# Design review: an antibody Fv against a Bacillus DNA-binding protein

The target is a DNA-binding protein from Bacillus.

Target sequence: MMKVLLREDIANRWAVSVERIQELVARDPIFPKPYMILLSEENLYLETDIIAYEMLHVELTRVYIRGRNLRSFL

Starting Fv, numbered sequentially along each chain: VH: QVQLVQSGAEVKKPGASVKVSCKASGYNVTGSAINWMRQAPGQGLEWMGWIIFFSGLTKYADKFQGRVTFTLDTSISTAYMELSRLRSDDTAVYYCAREIPNEKYIDYWGQGTLVTVSS VL: DVVMTQSPLSLPVTLGQPASISCRSSQSVVNKNGINYLHWYLQKPGQSPQLLIYKASNRASGVPDRFSGSGSGTDFTLKISRVEAEDVGVYYCMQGLHSPPTFGQGTKLEIK

Folding the sequences together gives this model.
């Protein structure tokens, strides 16, 4: 089953604001592309792509689990 | 031909809930979203939110957050909108409409469902 | 929320004459790639809305070429080159760039 995430779901997952996600998307050219885009620029991301991105960024995985160090990273 | 067929008109008392159905046909629903709008008598259109068929993911307009729920029955290509704690100012025609993903516009609308809330 | 303002709100027109409807948004509805997420709908009497124009200037399938849309950013226009009886109804603009999507208040087109 295919699970999709909104930007706000990713923000909750990494314990940051949606604005910080938007900054990361603009800054990092390897950030996953949206699987699908709806009205009002509602980007839908595959969870598997987000997991793959987390594998490249060990700090992100630790922060997701703990919620502590993401602010300095992002 | 794309069709969105909605359930019939309803009369409700304040405090009750209403559930409107929207059956999609004539296209592959899996890749689509259903948006919900309403139109009070003699008034303009107001967006309520969307649901996507392949995952059931929803988004609700802030005004309706906590009162509205969108659900699906994918076996019959049907979306549902349930609005709770009805007030007289919820009297409106409720529409479902198809969104074409990535193009980001709404093309086909259901016929509308009048919900009347009166004491 | 982005406010969509239509002008005029009431538009009586003689059959065969042109008509023009203005839609102005409180914020730009053009994205970073230059695409205007401004759409036009017609709600005929007793019917649900139907799509006329998407992305400012593209006619939906089956829409007669007497309908055209133009504009960019915050100012948009729907034109009907020669009004026919079947064009009677309420016209709405809608922006689909900002959350939530929002509609204009409507322009009622009537035959004089």
């Amino acid at each position: 089953m295919m699970k999709v995430l909104l930007r706000e779901d990713i923000a909750n997952r990494w314990a940051v604001s949606v604005e910080r996600i938007q900054e990361l998307v603009a800054r990092d050219p390897i950030f996953p592309k949206p699987y699908m885009i709806l009205l009002s620029e509602e980007n839908l991301y595959l969870e598997t792509d987000i997991i793959a991105y987390e594998m490249l960024h060990v700090e992100l995985t630790r922060v997701y689990i703990r919620g502590r160090n993401l602010r300095s990273f992002l | 031909q794309v069709q969105l067929v909605q359930s019939g008109a309803e009369v409700k008392k304040p405090g009750a809930s209403v559930k409107v159905s929207c059956k999609a046909s004539g296209y592959n629903v899996t890749g689509s979203a259903i948006n919900w709008m309403r139109q009070a008598p003699g008034q303009g259109l107001e967006w309520m939110g969307w649901i996507i068929f392949f995952s059931g993911l929803t988004k609700y307009a802030d005004k309706f957050q906590g009162r509205v729920t969108f659900t699906l029955d994918t076996s019959i290509s049907t979306a549902y909108m349930e609005l709770s704690r009805l007030r007289s100012d919820d009297t409106a025609v409720y529409y479902c409409a198809r969104e074409i993903p990535n193009e980001k516009y709404i093309d086909y609308w259901g016929q509308g469902t009048l919900v009347t809330v009166s004491s | 929320d982005v406010v969509m303002t239509q002008s005029p709100l009431s538009l009586p027109v003689t059959l065969g004459q042109p008509a023009s409807i203005s839609c102005r948004s409180s914020q730009s509805v053009v994205n970073k790639n230059g695409i205007n997420y401004l759409h036009w709908y017609l709600q005929k009497p007793g019917q649900s809305p139907q799509l006329l124009i998407y992305k400012a200037s593209n006619r939906a399938s089956g829409v007669p070429d007497r309908f055209s849309g133009s504009g960019s950013g915050t100012d948009f226009t729907l034109k009907i080159s020669r009004v026919e009886a079947e064009d009677v109804g309420v016209y709405y603009c809608m922006q689909g760039l900002h959350s939530p999507p929002t509609f204009g208040q409507g322009t009622k087109l009537e035959i004089k």

All structures and binding outcomes here are predicted, not measured.

## Trial 1

The swaps are VH Pro101→Leu and VH Lys104→Pro, both in CDR-H3. Pro101 rests on target Met36 and Leu38, while Lys104 lies along target Ile37, Leu38 and Leu39 and forms a salt bridge with Glu41.

One would expect this variant to bind more weakly than the baseline, here the starting design. Leu101 keeps both contacts, but Pro104 retains only Leu38. Losing the salt bridge and packing may contribute, though neither swap is tested alone.

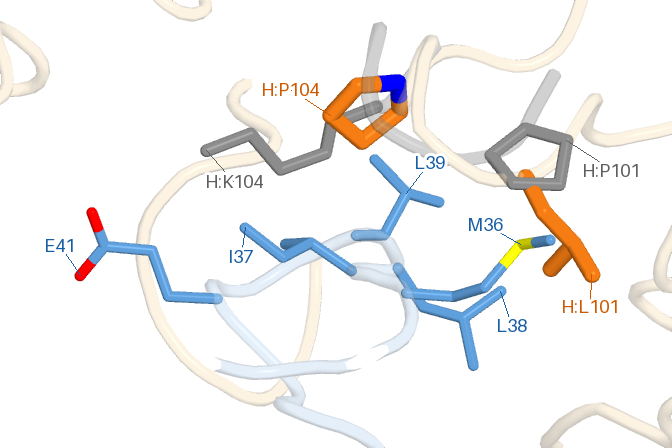
VH Pro101→Leu and Lys104→Pro beside target Met36 to Leu39 and Glu41, with old side chains gray, new ones orange and target residues blue. Throughout, dashed lines are the polar contacts of just the one model drawn; the text follows the consensus of the predictions, so the two can differ.

## Trial 2

VH Ser55→Arg comes with VL Gly96→Asp. Ser55 grazes target Met2 and Val4, and Gly96 shares a backbone hydrogen bond with target Ser40.

The binder bearing both is predicted to engage the target far less tightly than the baseline. No reliable bound structure emerges. Either larger, charged residue could crowd a close approach to the target.

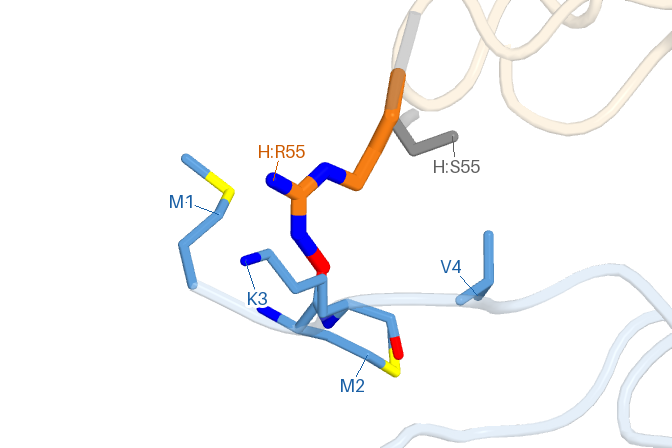
VH Ser55→Arg near target Met1 to Val4.

## Trial 3

This trial pairs VH Glu99→Arg with VL Ser99→Phe. Glu99 lies against target Leu38 and Leu39 and hydrogen-bonds to the latter's backbone, while Ser99 brushes target Ser40.

These swaps greatly weaken predicted binding, leaving the binder's placement uncertain. Arginine may be too long for this central site, though the bulky phenylalanine could also interfere.

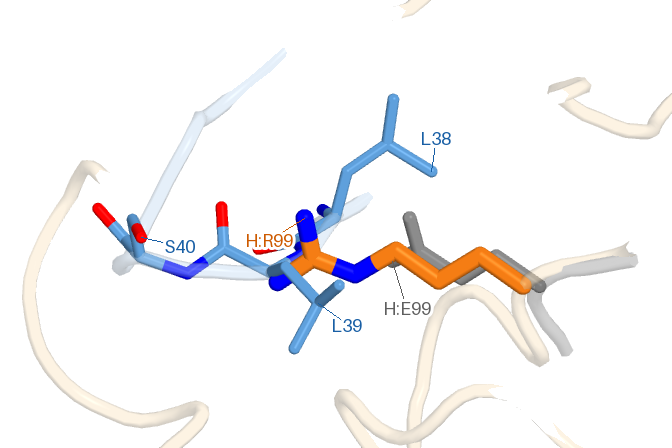
VH Glu99→Arg overlaid on the baseline pose, with target Leu38, Leu39 and Ser40.

## Trial 4

VH Trp50→Leu accompanies VL Pro100→Asn. Trp50 spans target Leu6, Leu38 and Glu42, whereas Pro100 only skims target Ser40.

Under these swaps, computed binding is far worse, with no dependable pose. Leucine probably cannot cover the surface that the broad indole ring does, and removing the proline may also loosen CDR-L3.

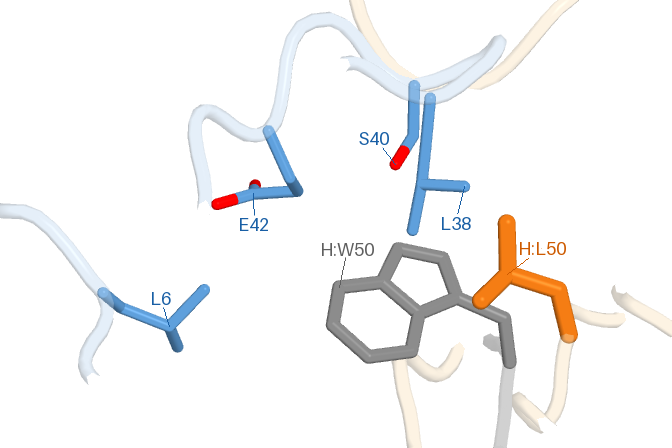
VH Trp50→Leu among target Leu6, Leu38, Ser40 and Glu42.

## Trial 5

The swaps are VH Ala33→Tyr and VL Asn31→Phe. Ala33 sits against target Leu38, and Asn31 lightly touches target Glu41.

By prediction, this variant should bind far less tightly than the baseline. The complex is too uncertain to show new contacts. Where a methyl group already reaches Leu38, a tyrosine ring plausibly does not fit, although the VL swap may share the blame.

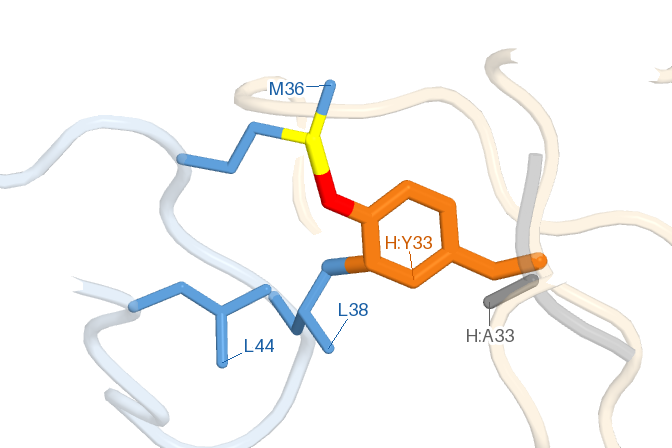
VH Ala33→Tyr facing target Met36, Leu38 and Leu44.

## Trial 6

VH Ile52→Leu is combined with VH Asn102→Gly. Ile52 grazes target Val4, Leu38 and Leu44, and Asn102 hydrogen-bonds to the target Ile37 backbone through both its backbone and its side chain.

One would expect weaker binding than the baseline's. Leu52 settles against target Met36, and Gly102 keeps only the backbone pairing. The missing side-chain bond and a more flexible loop are plausible costs.

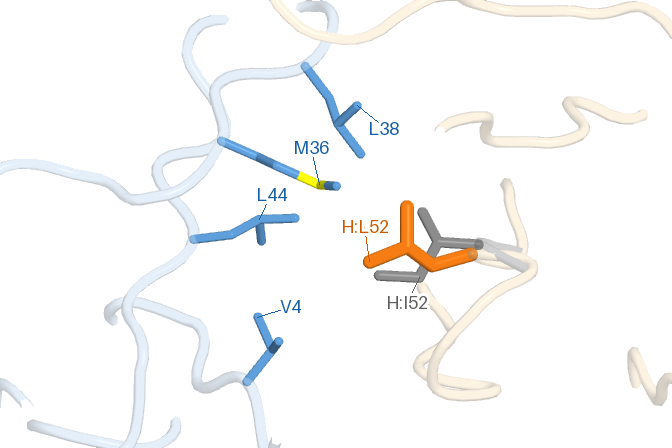
VH Ile52→Leu with target Val4, Met36, Leu38 and Leu44.

## Trial 7

VH Lys59→Arg comes with VL His98→Thr. Lys59 packs against target Glu42 and forms a salt bridge with it, while the His98 backbone hydrogen-bonds to target Ser40.

The binder bearing these swaps is modelled as engaging the target less tightly. Arg59 forms salt bridges with target Glu8 and Glu42 but gives up the packing, and Thr98 loses the Ser40 bond. An extra, probably exposed, charge pair seems not to repay those losses.

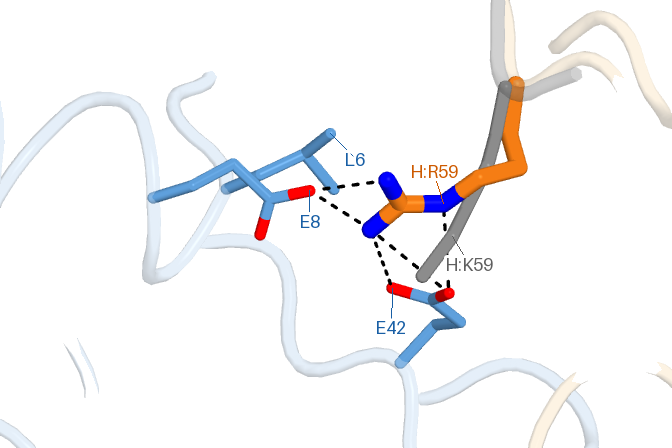
VH Lys59→Arg near target Leu6, Glu8 and Glu42.

## Trial 8

Both swaps fall in CDR-L3: VL Gly96→Ile and VL Ser99→Glu. Gly96 pairs with the backbone of target Ser40, which Ser99 just reaches.

Together they sharply weaken predicted binding, and no trustworthy pose remains. As in trial 2, a large loss accompanies a side chain at VL 96, suggesting that the loop needs glycine's small size or backbone freedom. Neither trial isolates that position.

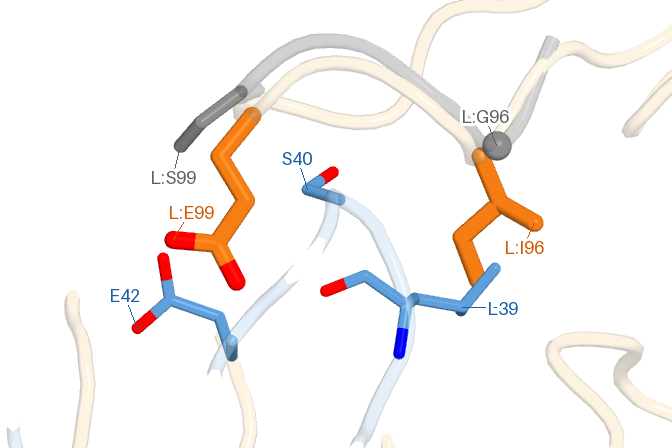
VL Gly96→Ile and Ser99→Glu overlaid on the baseline pose, with target Leu39, Ser40 and Glu42.

## Trial 9

VH Phe54→Ser is paired with VL Val29→Leu. Phe54, in CDR-H2, covers target Met2, Val4, Tyr35 and Met36, while Val29 has no consistent target contact.

Under these swaps, predicted binding is better, and both enter the baseline. Ser54 hydrogen-bonds to target Tyr35, VH Ile52 now packs against target Val4 and Met36, and VH Trp50 reaches target Leu44. Trading the ring for a small hydroxyl may let its neighbours seat more closely. Leu29 stays off the target, though an indirect contribution is possible.

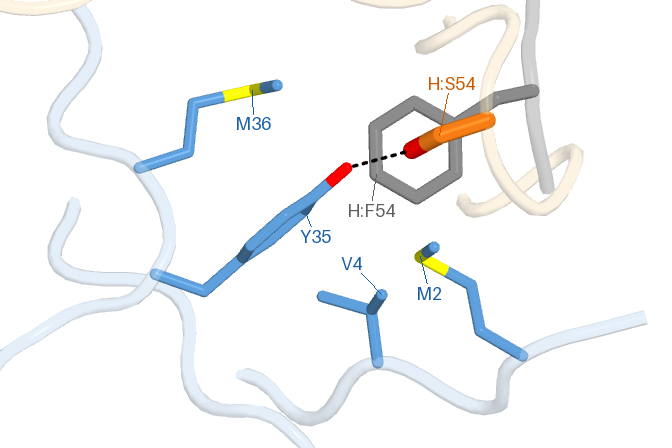
VH Phe54→Ser beside target Met2, Val4, Tyr35 and Met36.

## Trial 10

The swaps are VH Lys59→Phe and VH Ile106→Trp. Lys59 pairs with target Glu42, and Ile106 rests on target Leu39.

This variant should, by computation, bind far less tightly than the baseline. Its bound arrangement is unresolved. Phenylalanine cannot form the salt bridge, and tryptophan may overfill the space around Leu39.

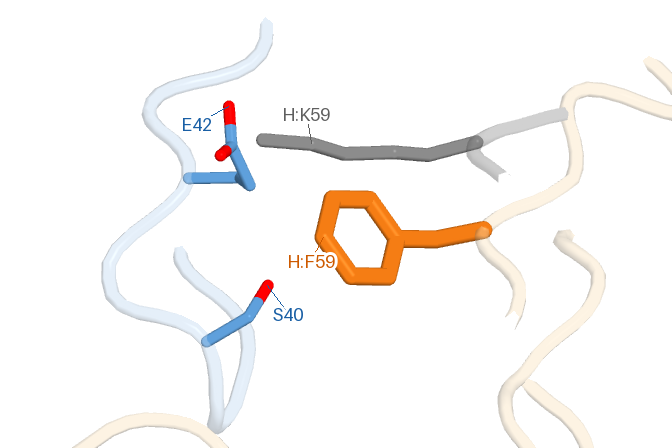
VH Lys59→Phe near target Ser40 and Glu42.

## Trial 11

VH Thr30→Ala accompanies VH Leu57→Tyr. Thr30 brushes target Tyr35, and Leu57 lies across target Val4, Leu6 and Leu44.

One would expect this variant to bind more weakly than the baseline. Tyr57 keeps Val4 and Leu6 and hydrogen-bonds to target Asp9, while Ala30 makes no lasting contact. However, VH 52 and 57 no longer pack against target Leu44, VH Ser55 loses its packing with Val4, and VH Ser54 loses its bond to Tyr35. The ring may be nudging CDR-H2 out of place.

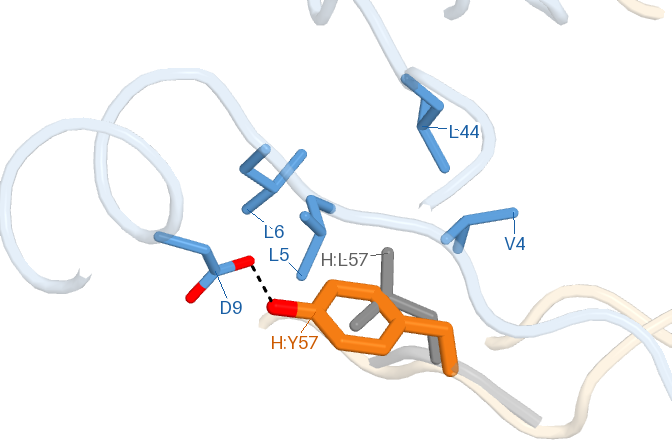
VH Leu57→Tyr with target Val4, Leu6, Asp9 and Leu44.

## Trial 12

VH Ser54→Asn comes with VL Ser99→Ala. Ser54 holds the hydrogen bond to target Tyr35, and Ser99 skims target Ser40.

The binder bearing both is predicted to engage the target less tightly. Ala99 still skims Ser40, but Asn54 makes no stable contact, and the packing gained in trial 9 disappears. That points to VH 54, where polarity alone seems insufficient without serine's short reach.

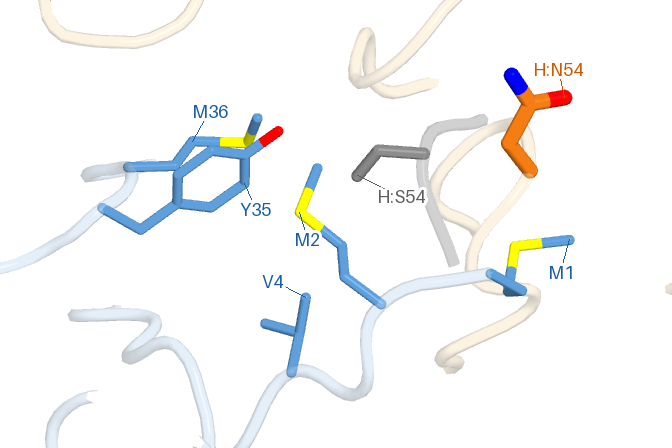
VH Ser54→Asn near target Met1, Met2, Val4, Tyr35 and Met36.

## Trial 13

VH Ser54→Asn now joins VH Asn102→Gly. The old residues hydrogen-bond to target Tyr35 and Ile37, respectively.

This combination greatly weakens computed binding. Asn54 again loses Tyr35, Gly102 keeps only its backbone bond, and CDR-H2 packing against target Val4 and Leu44 thins. The drop exceeds those in trials 6 and 12, consistent with the costs at both sites adding up.

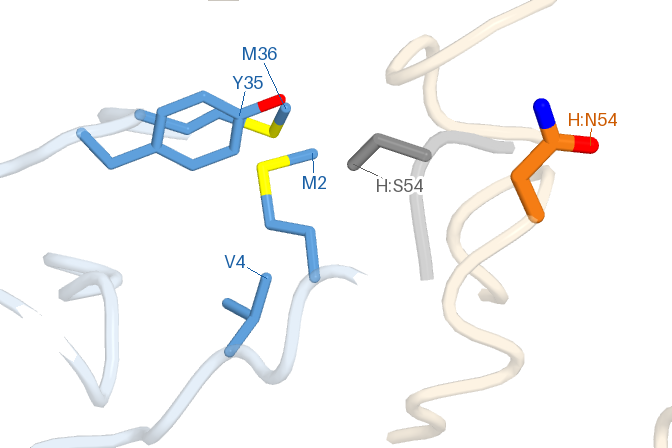
VH Ser54→Asn with target Met2, Val4, Tyr35 and Met36.

## Trial 14

The swaps are VH Gly31→Arg and VH Lys104→Pro. Gly31 grazes target Met36. In this baseline, Lys104 lies along target Ile37, Leu38 and Leu39 without its earlier salt bridge.

Under these swaps, modelled binding is better, and both are carried forward. Arg31 still only grazes Met36, Pro104 holds Leu38 and Leu39, and some packing is lost elsewhere, so the contacts do not explain the gain. Proline may stiffen CDR-H3 usefully. Trial 1 used it with another partner and with a salt bridge to lose, so its value may depend on context.

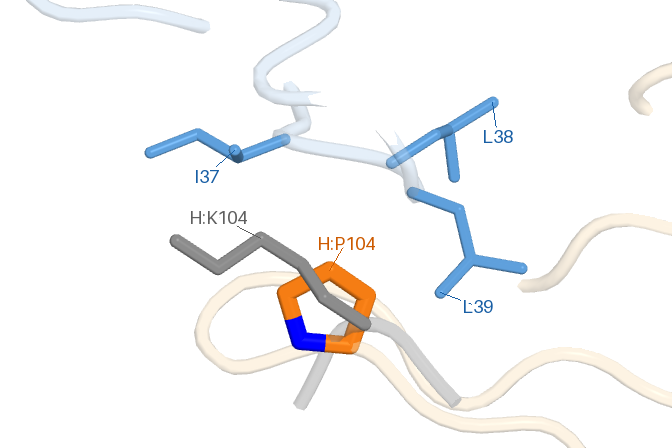
VH Lys104→Pro against target Ile37, Leu38 and Leu39.

## Trial 15

VH Asn35→Ser is combined with VH Ile52→Thr. Asn35 lightly touches target Leu39, and Ile52 packs against target Val4 and Leu44.

The prediction is that this variant should bind far less tightly than the baseline. Ser35 keeps its faint contact, but Thr52 only brushes the target. Gains elsewhere, including a hydrogen bond from VL Asn31 to target Glu41, do not compensate. Threonine probably covers the hydrophobic patch poorly, and Asn35 may have a structural role within the Fv.

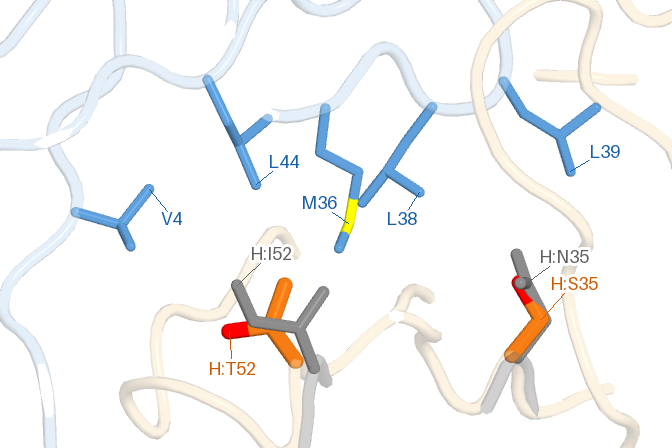
VH Ile52→Thr and Asn35→Ser with target Val4, Met36, Leu38, Leu39 and Leu44.

## Trial 16

VH Glu99→Ser comes with VH Pro101→Glu. Glu99 contacts target Leu38 and Leu39 and bonds to the Leu39 backbone, while Pro101 rests on target Met36.

One would expect binding about as tight as that of the baseline, which stays unchanged. Both new residues touch the target only lightly, and VH Asn102 loses its side-chain bond and VH Pro104 its packing. Meanwhile, VH Trp50 regains target Glu42 and VL Met94 regains target Leu39. The contacts do not readily explain why so much loss is tolerated.

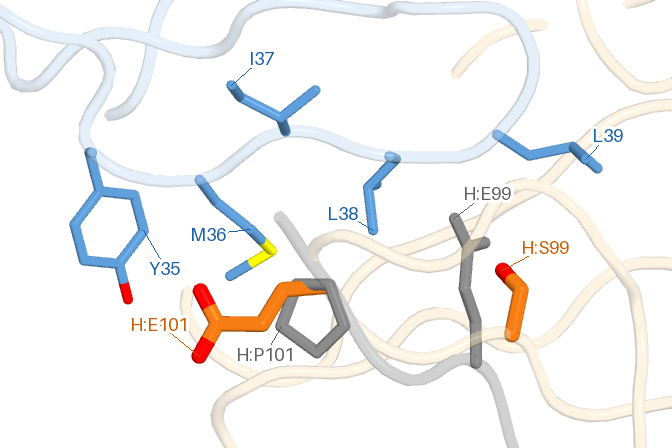
VH Glu99→Ser and Pro101→Glu along target Tyr35 to Leu39.

## Trial 17

Both swaps lie in CDR-H2: VH Ser55→Ala and VH Leu57→Lys. Ser55 sits against target Met2 and Val4, and Leu57 covers target Val4, Leu6 and Leu44.

The binder bearing them is predicted to engage the target more tightly, and it becomes the baseline. Ala55 keeps both contacts. Lys57 retains Val4 and Leu6, gives up Leu44 and forms a salt bridge with target Asp9. Lysine's hydrocarbon stem likely stands in for leucine while its charged tip reaches the acid. Alanine may also suit its nonpolar neighbours, so the credit cannot be divided.

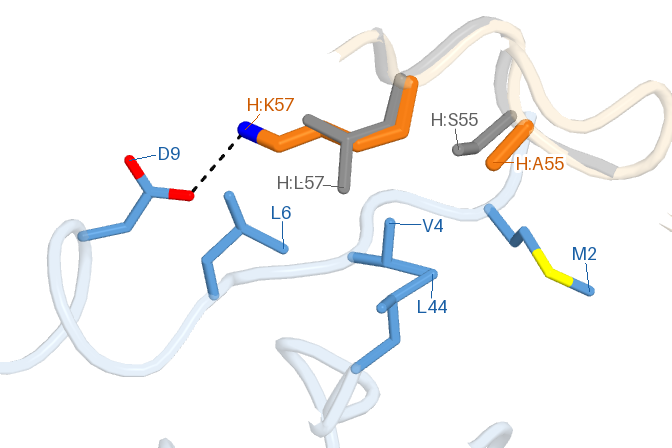
VH Ser55→Ala and Leu57→Lys with target Met2, Val4, Leu6, Asp9 and Leu44.

## The best design and what the target wants

The trial 17 variant is best overall, with a confidently modelled interface and far better predicted binding than the start. It carries VH Gly31→Arg, Phe54→Ser, Ser55→Ala, Leu57→Lys and Lys104→Pro, plus VL Val29→Leu.

Final Fv: VH: QVQLVQSGAEVKKPGASVKVSCKASGYNVTRSAINWMRQAPGQGLEWMGWIIFSAGKTKYADKFQGRVTFTLDTSISTAYMELSRLRSDDTAVYYCAREIPNEPYIDYWGQGTLVTVSS VL: DVVMTQSPLSLPVTLGQPASISCRSSQSLVNKNGINYLHWYLQKPGQSPQLLIYKASNRASGVPDRFSGSGSGTDFTLKISRVEAEDVGVYYCMQGLHSPPTFGQGTKLEIK

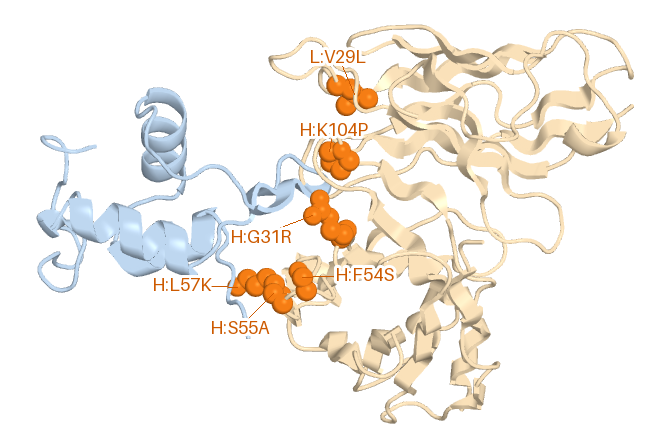
The final complex, with the target pale blue, the binder pale orange and side chains that differ from the start as orange spheres.

The predictions favor a close fit along the target strand from Tyr35 to Leu39 and the loop after it. VH Ala33, Trp50, Pro104 and Ile106, with VL Pro101, supply nonpolar surface around target Leu38 and Leu39. VH Asn102 hydrogen-bonds to target Ile37, and the backbones of VL Gly96 and His98 hold target Ser40. VH 99 and 101 appear more negotiable, accepting serine and glutamate together.

In CDR-H2, they favor broad tryptophan at VH 50, hydrophobic isoleucine at 52, and small residues at 54 and 55: serine to bond with target Tyr35 and alanine against target Met2 and Val4. Lysines at VH 57 and 59 combine packing with salt bridges to target Asp9 and Glu42.

They disfavor added bulk at VH 33, 55, 99 and 106, replacing VL Gly96, shrinking VH Trp50 or Ile52, and gaining a polar contact at the expense of existing packing and hydrogen bonds. Because every trial changes two residues, each single-position preference remains an inference.